A protein surface crowded with arginines poses a chemical problem: each offers a positive charge at the end of a long, flexible, partly hydrophobic arm, and a binder must accommodate both. The site considered here, on an archaeal TrmB family transcriptional regulator, mixes such residues with tyrosines and small polar side chains across helix, strand and loop.

Target sequence: MKQDSMECPTEIKELLKVLYNLSTSETEVMYYLCEKEARASEIAEDLNKDRSTVQRYLSKLRATGLVERESIVEEGRKGRHYVYSVSDKEEMKEKVRKRMKEWEEEKLSVLDKI

Starting binder sequence: NVDGMSDDELFERFLERYVAGASEELRRQALEQFRRNGDPELRRSVRAFARGEADVDSFLDVLLDVLAPLGSPDWAEIERVAMAQ

Predicted starting complex, target first:
Amino acid sequence: MKQDSMECPTEIKELLKVLYNLSTSETEVMYYLCEKEARASEIAEDLNKDRSTVQRYLSKLRATGLVERESIVEEGRKGRHYVYSVSDKEEMKEKVRKRMKEWEEEKLSVLDKI
Amino acid sequence: NVDGMSDDELFERFLERYVAGASEELRRQALEQFRRNGDPELRRSVRAFARGEADVDSFLDVLLDVLAPLGSPDWAEIERVAMAQ
């Protein structure tokens, strides 16, 4: 049986879920993109999901700022295709660190209203 | 001929040619959603597809990126039928 090294650690899923209100499936798509950039169809095939479902996840992930989309022309293919990525692991970590500070400030502000 | 057609007409032709295997109701709902959405990349993409400058997979990338997040209709079924031809 094939080991899948692309499985996300539960701790990362839980952190992102809290910070960005992401589902487990949405976090798995983001983790996939941490390892390689890909088209929505490739993500869908590898994770055994409909492309339209993956596109909904990617839309939310792009709204968080963690995932980027680029329009490219690939050799041997007609037209432009969207490729999704997290371009640099250190940039992603810094975005998450910044979001953690914002989240903390938000929650402390709410708590102060009690 | 393509140059004389509106984007809406080009998308309707896509539905007729590539999504004929789906119900008429599903095609009507898809057309309605397309008509309501003015996203410039989607509009360029349907025209590029109609001109033969993009393949169906390229067009579906853009179509689903823009419309699938908005919810219904059943975009998974539309993709399945279009890719099966």

The 85-residue minibinder meets the site mainly through helix 4, the loop before it and helix 5. Each round makes replacements in the parent, the best design so far. All structures and outcomes are computed predictions, not measurements.

## Round 1: E79D

With E79D, predicted binding is much stronger. In helix 5, the glutamate lies against target R51 and forms a salt bridge with it. Aspartate keeps the bridge without the packing. A shorter acid may hold the charge in place with less flexibility to lose, though the contacts alone do not explain so large a gain. This design becomes the parent.

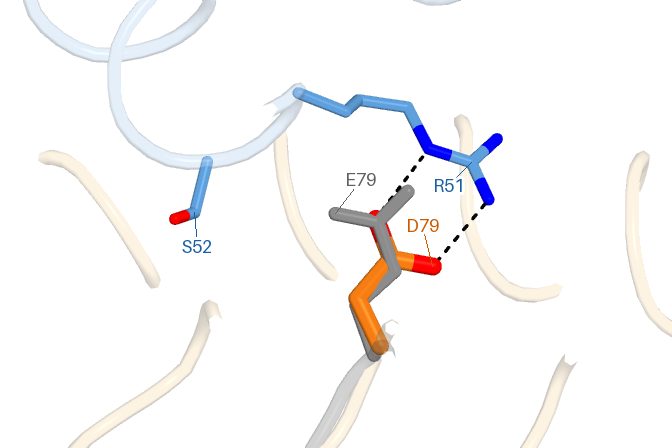
E79D beside target R51 and S52, with the old side chain gray, the new one orange and target residues blue. Each close-up shows one of several predicted models, with close polar atoms joined by dashes; a bond that most other predictions lack is treated as absent in the text.

## Round 2: D61Y and L64H

Together, D61Y and L64H make the binder far less likely to bind, by the model. Both sit in helix 4. Tyrosine 61 reaches target R69, Y82 and Y84, among others, but gives up the aspartate's salt bridge to target R51 and hydrogen bond to target H81. Histidine 64 loses leucine's contact with target Q55. Either the missing charge or the altered packing could be responsible.

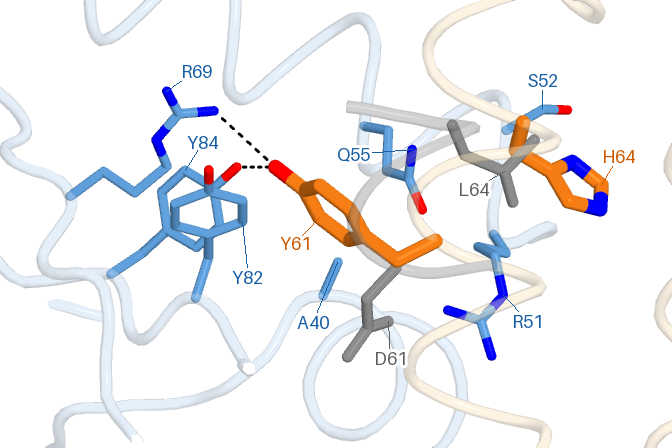
D61Y and L64H among target R51, S52, Q55, R69, Y82 and Y84.

## Round 3: D65L and W75T

The pair D65L and W75T is computed to be highly unfavorable, and no reliable bound structure emerges. In the parent, D65 of helix 4 pairs with target R69, rests on target Y82 and hydrogen-bonds to target Y84. Leucine can supply neither polar interaction. W75 only grazes target S52, but may support the binder's fold, so the cause remains open.

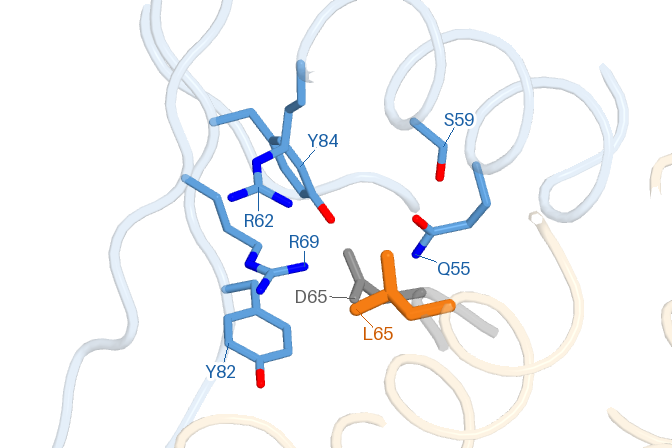
D65L with target R62, R69, Y82 and Y84.

## Round 4: N1P

N1P leaves predicted binding essentially unchanged. Neither asparagine nor proline at the binder's amino terminus makes lasting contact with the target. The parent is retained.

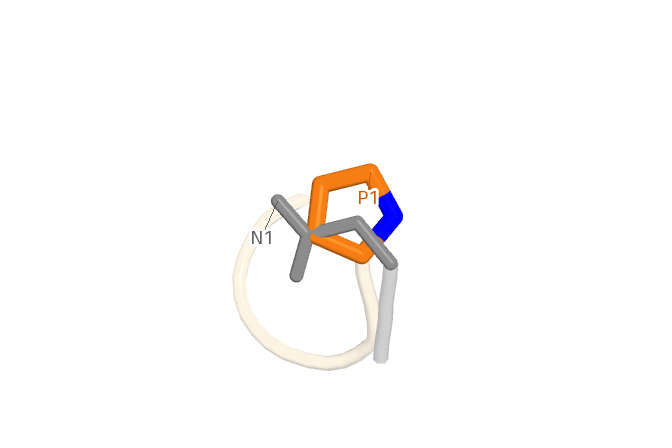
N1P, with no target residue near enough to draw.

## Round 5: D65E

D65E is computed to be about neutral. Glutamate preserves the salt bridge to target R69 and the packing on target Y82. It loses the hydrogen bond to target Y84 but reaches target R62 and Q55. This position appears to accept an acid of either length, and the parent keeps D65.

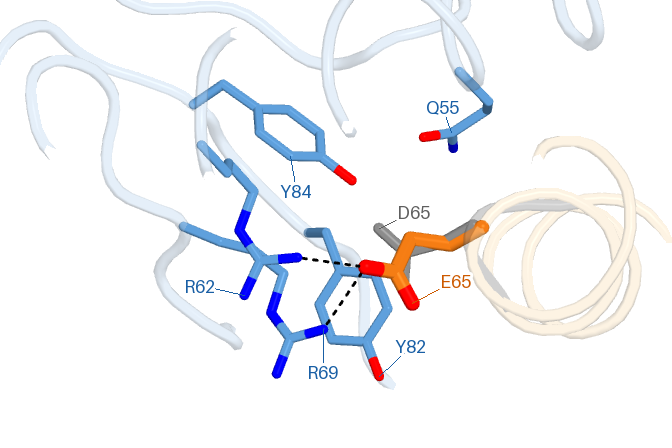
D65E among target Q55, R62, R69, Y82 and Y84.

## Round 6: M83W

Predicted binding is weaker with M83W. In helix 5, both methionine and tryptophan only brush target R51, so the large ring gains no real contact. Elsewhere, binder E41 loses its hydrogen bond to target Y82, although the link to this replacement is unclear.

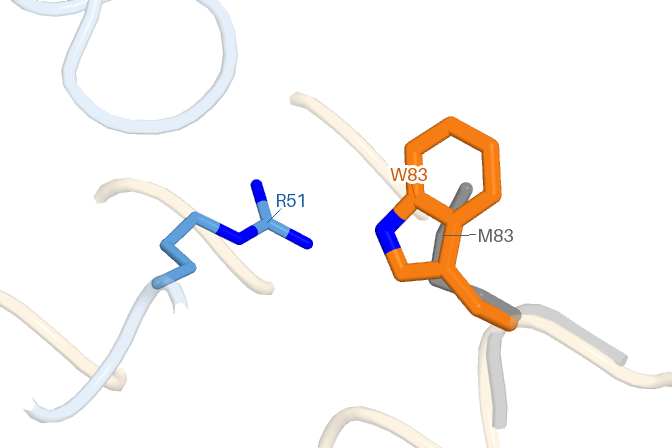
M83W near target R51.

## Round 7: D55I and P69T

By the model, a binder carrying D55I and P69T is much less likely to bind. It has no dependable placement on the target. In the parent, loop residue D55 lies against target K78, their backbones hydrogen-bonded, while P69 in helix 4 touches target S59. Branched isoleucine might reshape the loop, and removing proline might alter the helix; the two effects cannot be separated.

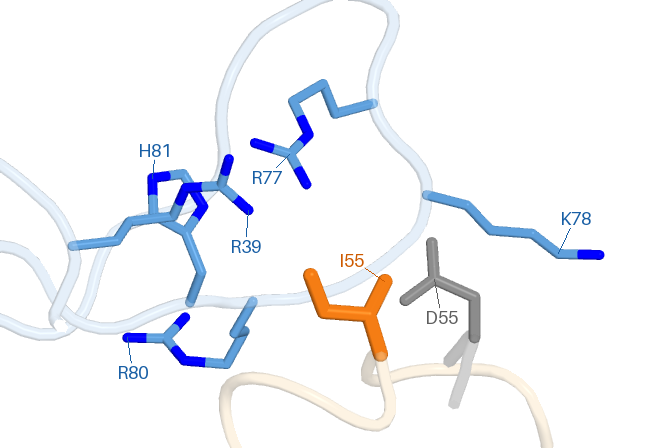
D55I beside target R39, R77, K78, R80 and H81.

## Round 8: M83D

M83D is computed to be unfavorable. Like methionine, aspartate makes only marginal contact with target R51 and forms no salt bridge. The contacts offer no explanation, but since tryptophan also fares worse, methionine may suit the binder's own helix and packing better than either.

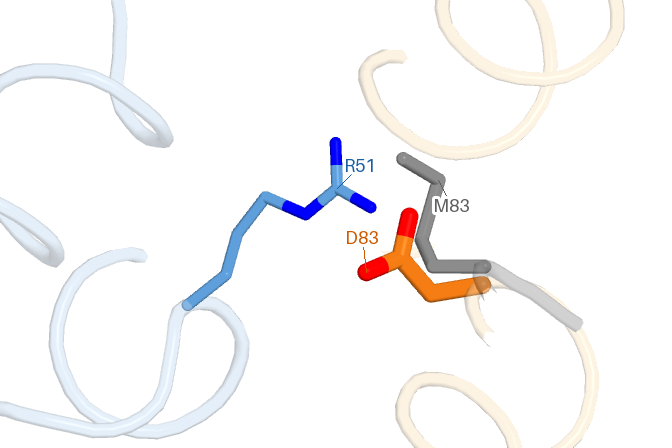
M83D near target R51.

## Round 9: L64N

L64N greatly weakens predicted binding. Leucine packs against target R51, S52 and Q55, whereas asparagine retains only Q55. The binder shifts, and its loop forms new backbone hydrogen bonds with target R80 while loosening its hold on target K78. Leucine's hydrocarbon surface probably helps seat helix 4, even among polar neighbors.

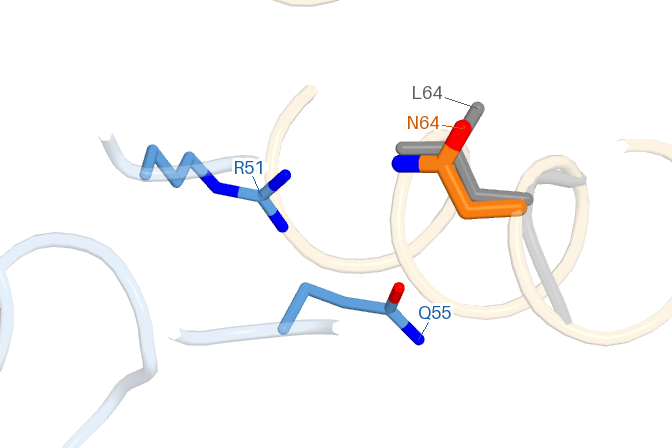
L64N with target R51 and Q55, the old binder superimposed on the new pose.

## Round 10: E12Q and D61E

With E12Q and D61E, the binder is more likely to bind, by the model. Position 12, in helix 1, has no persistent target contact in either form. At position 61, the longer acid switches its salt bridge from target R51 to target R39, keeps the hydrogen bonds to target Q55 and H81, and adds packing on H81 and a hydrogen bond to the target Y82 backbone. Binder E41 meanwhile loses touch with Y82.

The added reach is a plausible explanation, but neither replacement is tested alone. Both are carried into the new parent.

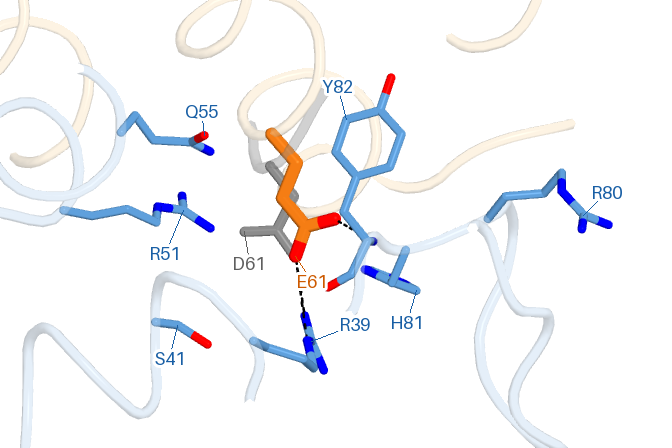
D61E among target R39, R51, Q55, H81 and Y82.

## Round 11: L64Y

Predicted binding falls sharply with L64Y. Tyrosine hydrogen-bonds to the target S52 backbone and still packs on target S52 and Q55, but leaves target R51. Farther along helix 4, A68 and P69 lose contact with target S52 and S59, respectively. The ring may be too bulky to let the helix lie close.

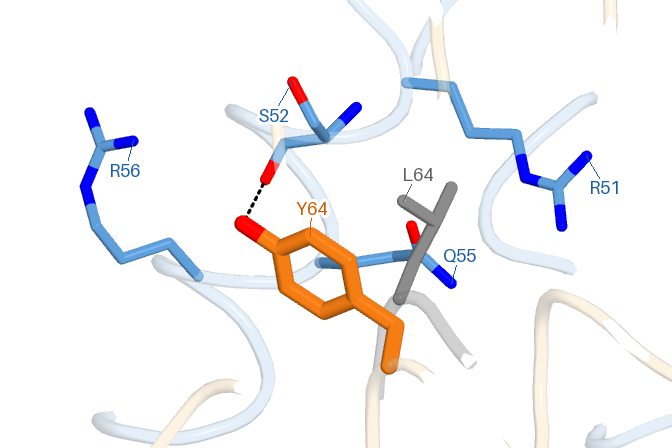
L64Y with target R51, S52, Q55 and R56.

## Round 12: L64D

L64D is computed to be strongly unfavorable, and the model finds no convincing bound arrangement. An acid might seem a natural partner for target R51. The leucine it replaces, however, packs against that residue and target S52 and Q55, where a carboxylate would probably shed water without adequate compensation.

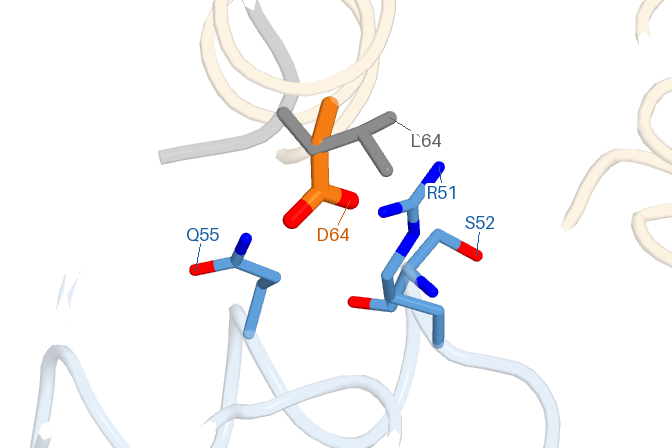
L64D with target R51, S52 and Q55, the variant superimposed on the parent's pose.

## Round 13: G52I and A76L

Combining G52I and A76L makes predicted binding far weaker, with no trustworthy structure for the complex. In the parent, the backbone of loop residue G52 hydrogen-bonds to target K78. In helix 5, A76 touches target D50, and its backbone hydrogen-bonds to target S52. Isoleucine restricts backbone shapes open to glycine and leucine adds bulk, so either could interfere.

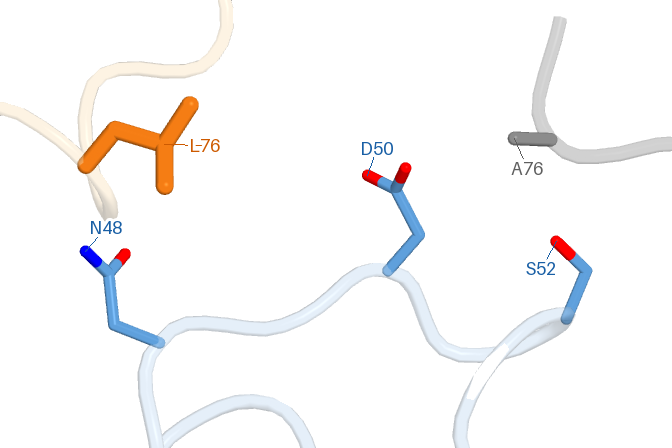
A76L with target N48, D50 and S52, the variant superimposed on the parent's pose.

## Round 14: A76L

On its own, A76L leaves the binder far less likely to bind, by the model. Leucine still touches target D50, but the backbone hydrogen bond to target S52 disappears, as does binder A68's contact with that serine. The larger side chain probably holds the surfaces apart. It is enough for a large loss, leaving the effect of G52I unknown.

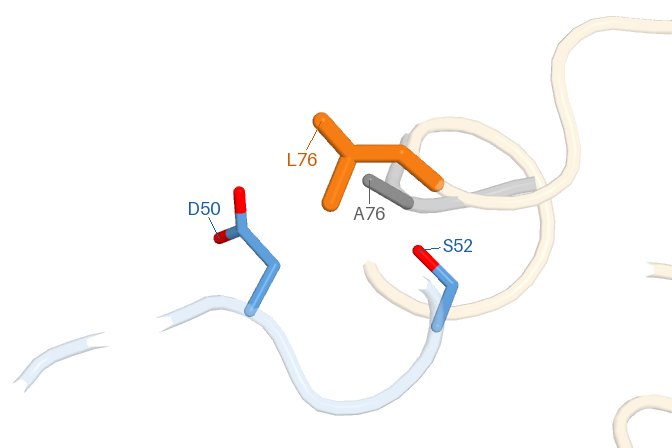
A76L beside target D50 and S52.

## Round 15: L60F

L60F is computed to be unfavorable. At this helix 4 position, leucine and phenylalanine alike scarcely reach target R51. The interface contacts do not account for the loss; the ring may fit less well within the binder.

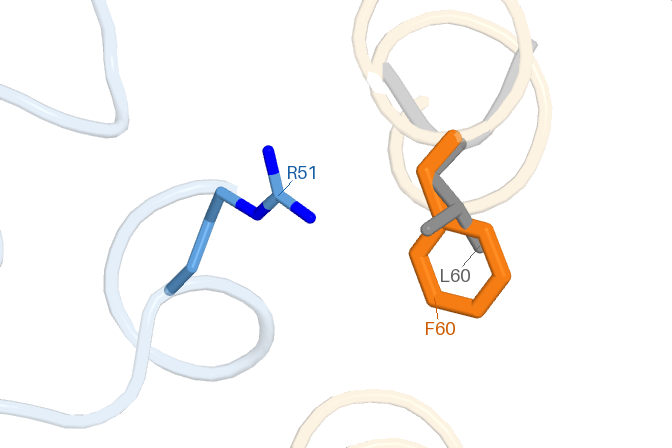
L60F near target R51.

## Round 16: A76G

Predicted binding holds about level with A76G. Glycine gives up the packing on target D50 but preserves the backbone hydrogen bond to target S52. Taken with A76L, this suggests that close backbone approach matters more here than side-chain contact. Alanine stays in the parent.

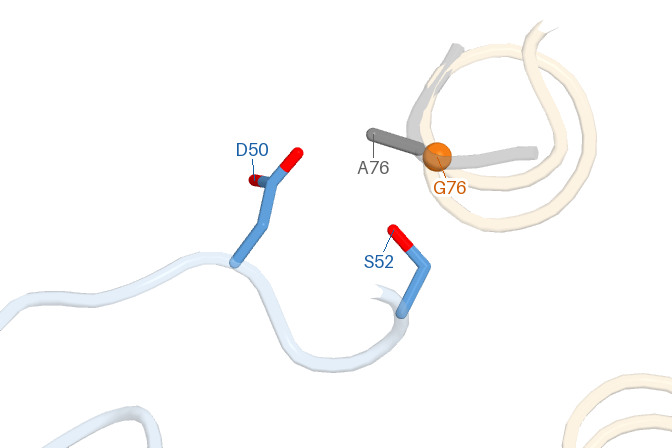
A76G beside target D50 and S52.

## Round 17: D79E and V81L

D79E with V81L weakens predicted binding. Glutamate keeps the salt bridge to target R51, packs against it and adds hydrogen bonds to the target backbone at R51 and S52, yet binder D57 loses its bridge to target R77. Position 81, also in helix 5, stays clear of the target. The result agrees with round 1 in favoring the shorter acid, although V81L may contribute.

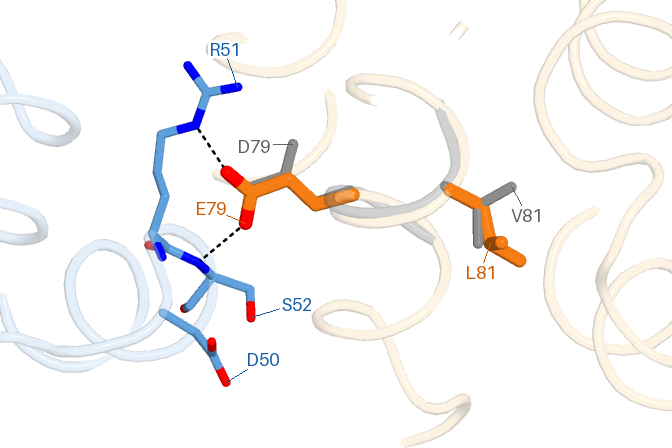
D79E and V81L with target D50, R51 and S52.

## Round 18: E61M and L64I

The model rates a binder with E61M and L64I much less likely to bind. Methionine packs on target R69 and Y82 but forfeits glutamate's salt bridge and hydrogen bonds. Isoleucine touches target Q55 and R56, leaving R51 and S52. The binder shifts, losing its loop's backbone hydrogen bonds to target K78 and the bridge from D57 to target R51. Lost charge and changed shape may both contribute.

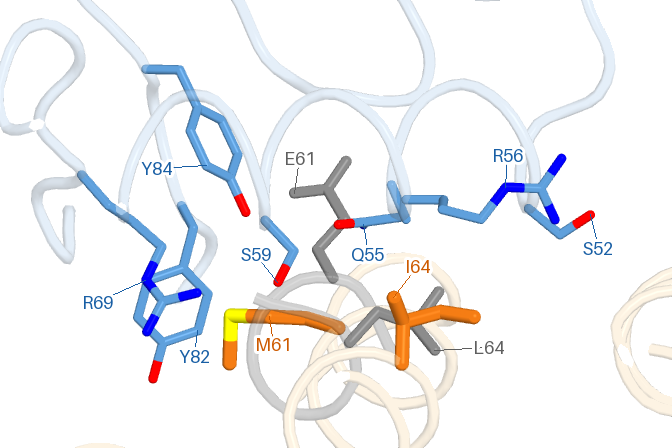
E61M and L64I among target S52, Q55, R56, R69 and Y82, the old binder superimposed on the new pose.

## What this target wants

The best design comes from round 10 and carries E12Q, D61E and E79D. Its interface is modelled with confidence, and its predicted binding is far stronger than that of the starting design.

Final binder sequence: NVDGMSDDELFQRFLERYVAGASEELRRQALEQFRRNGDPELRRSVRAFARGEADVDSFLEVLLDVLAPLGSPDWAEIDRVAMAQ

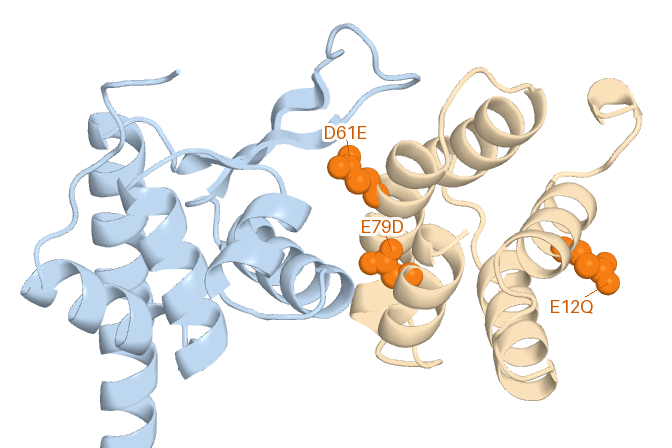
The final complex, with the target pale blue, the binder pale orange and side chains that differ from the start as orange spheres.

The predictions favor acids matched in reach to the target's arginines. Binder position 79 prefers aspartate against target R51. Position 61 does best with glutamate, tested alongside E12Q, reaching target R39, H81 and the Y82 backbone. Position 65 accepts either acid against target R69. Binder D57, never varied, bridges target R39, R51 and R77.

Between these charges, the predictions favor a close fit: leucine at binder position 64 against target R51, S52 and Q55, and alanine or glycine at 76 beside target S52. The binder's G52, D55 and S58 hydrogen-bond to the target loop at K78 and R80, while its V62, A68 and P69 add packing, though their individual importance is untested.

The predictions discourage polar or aromatic residues at 64, bulk at 76, and the replacements tried at the peripheral positions 60 and 83. Removing the acid at 61 or 65 also appears risky, although that evidence comes only from paired replacements.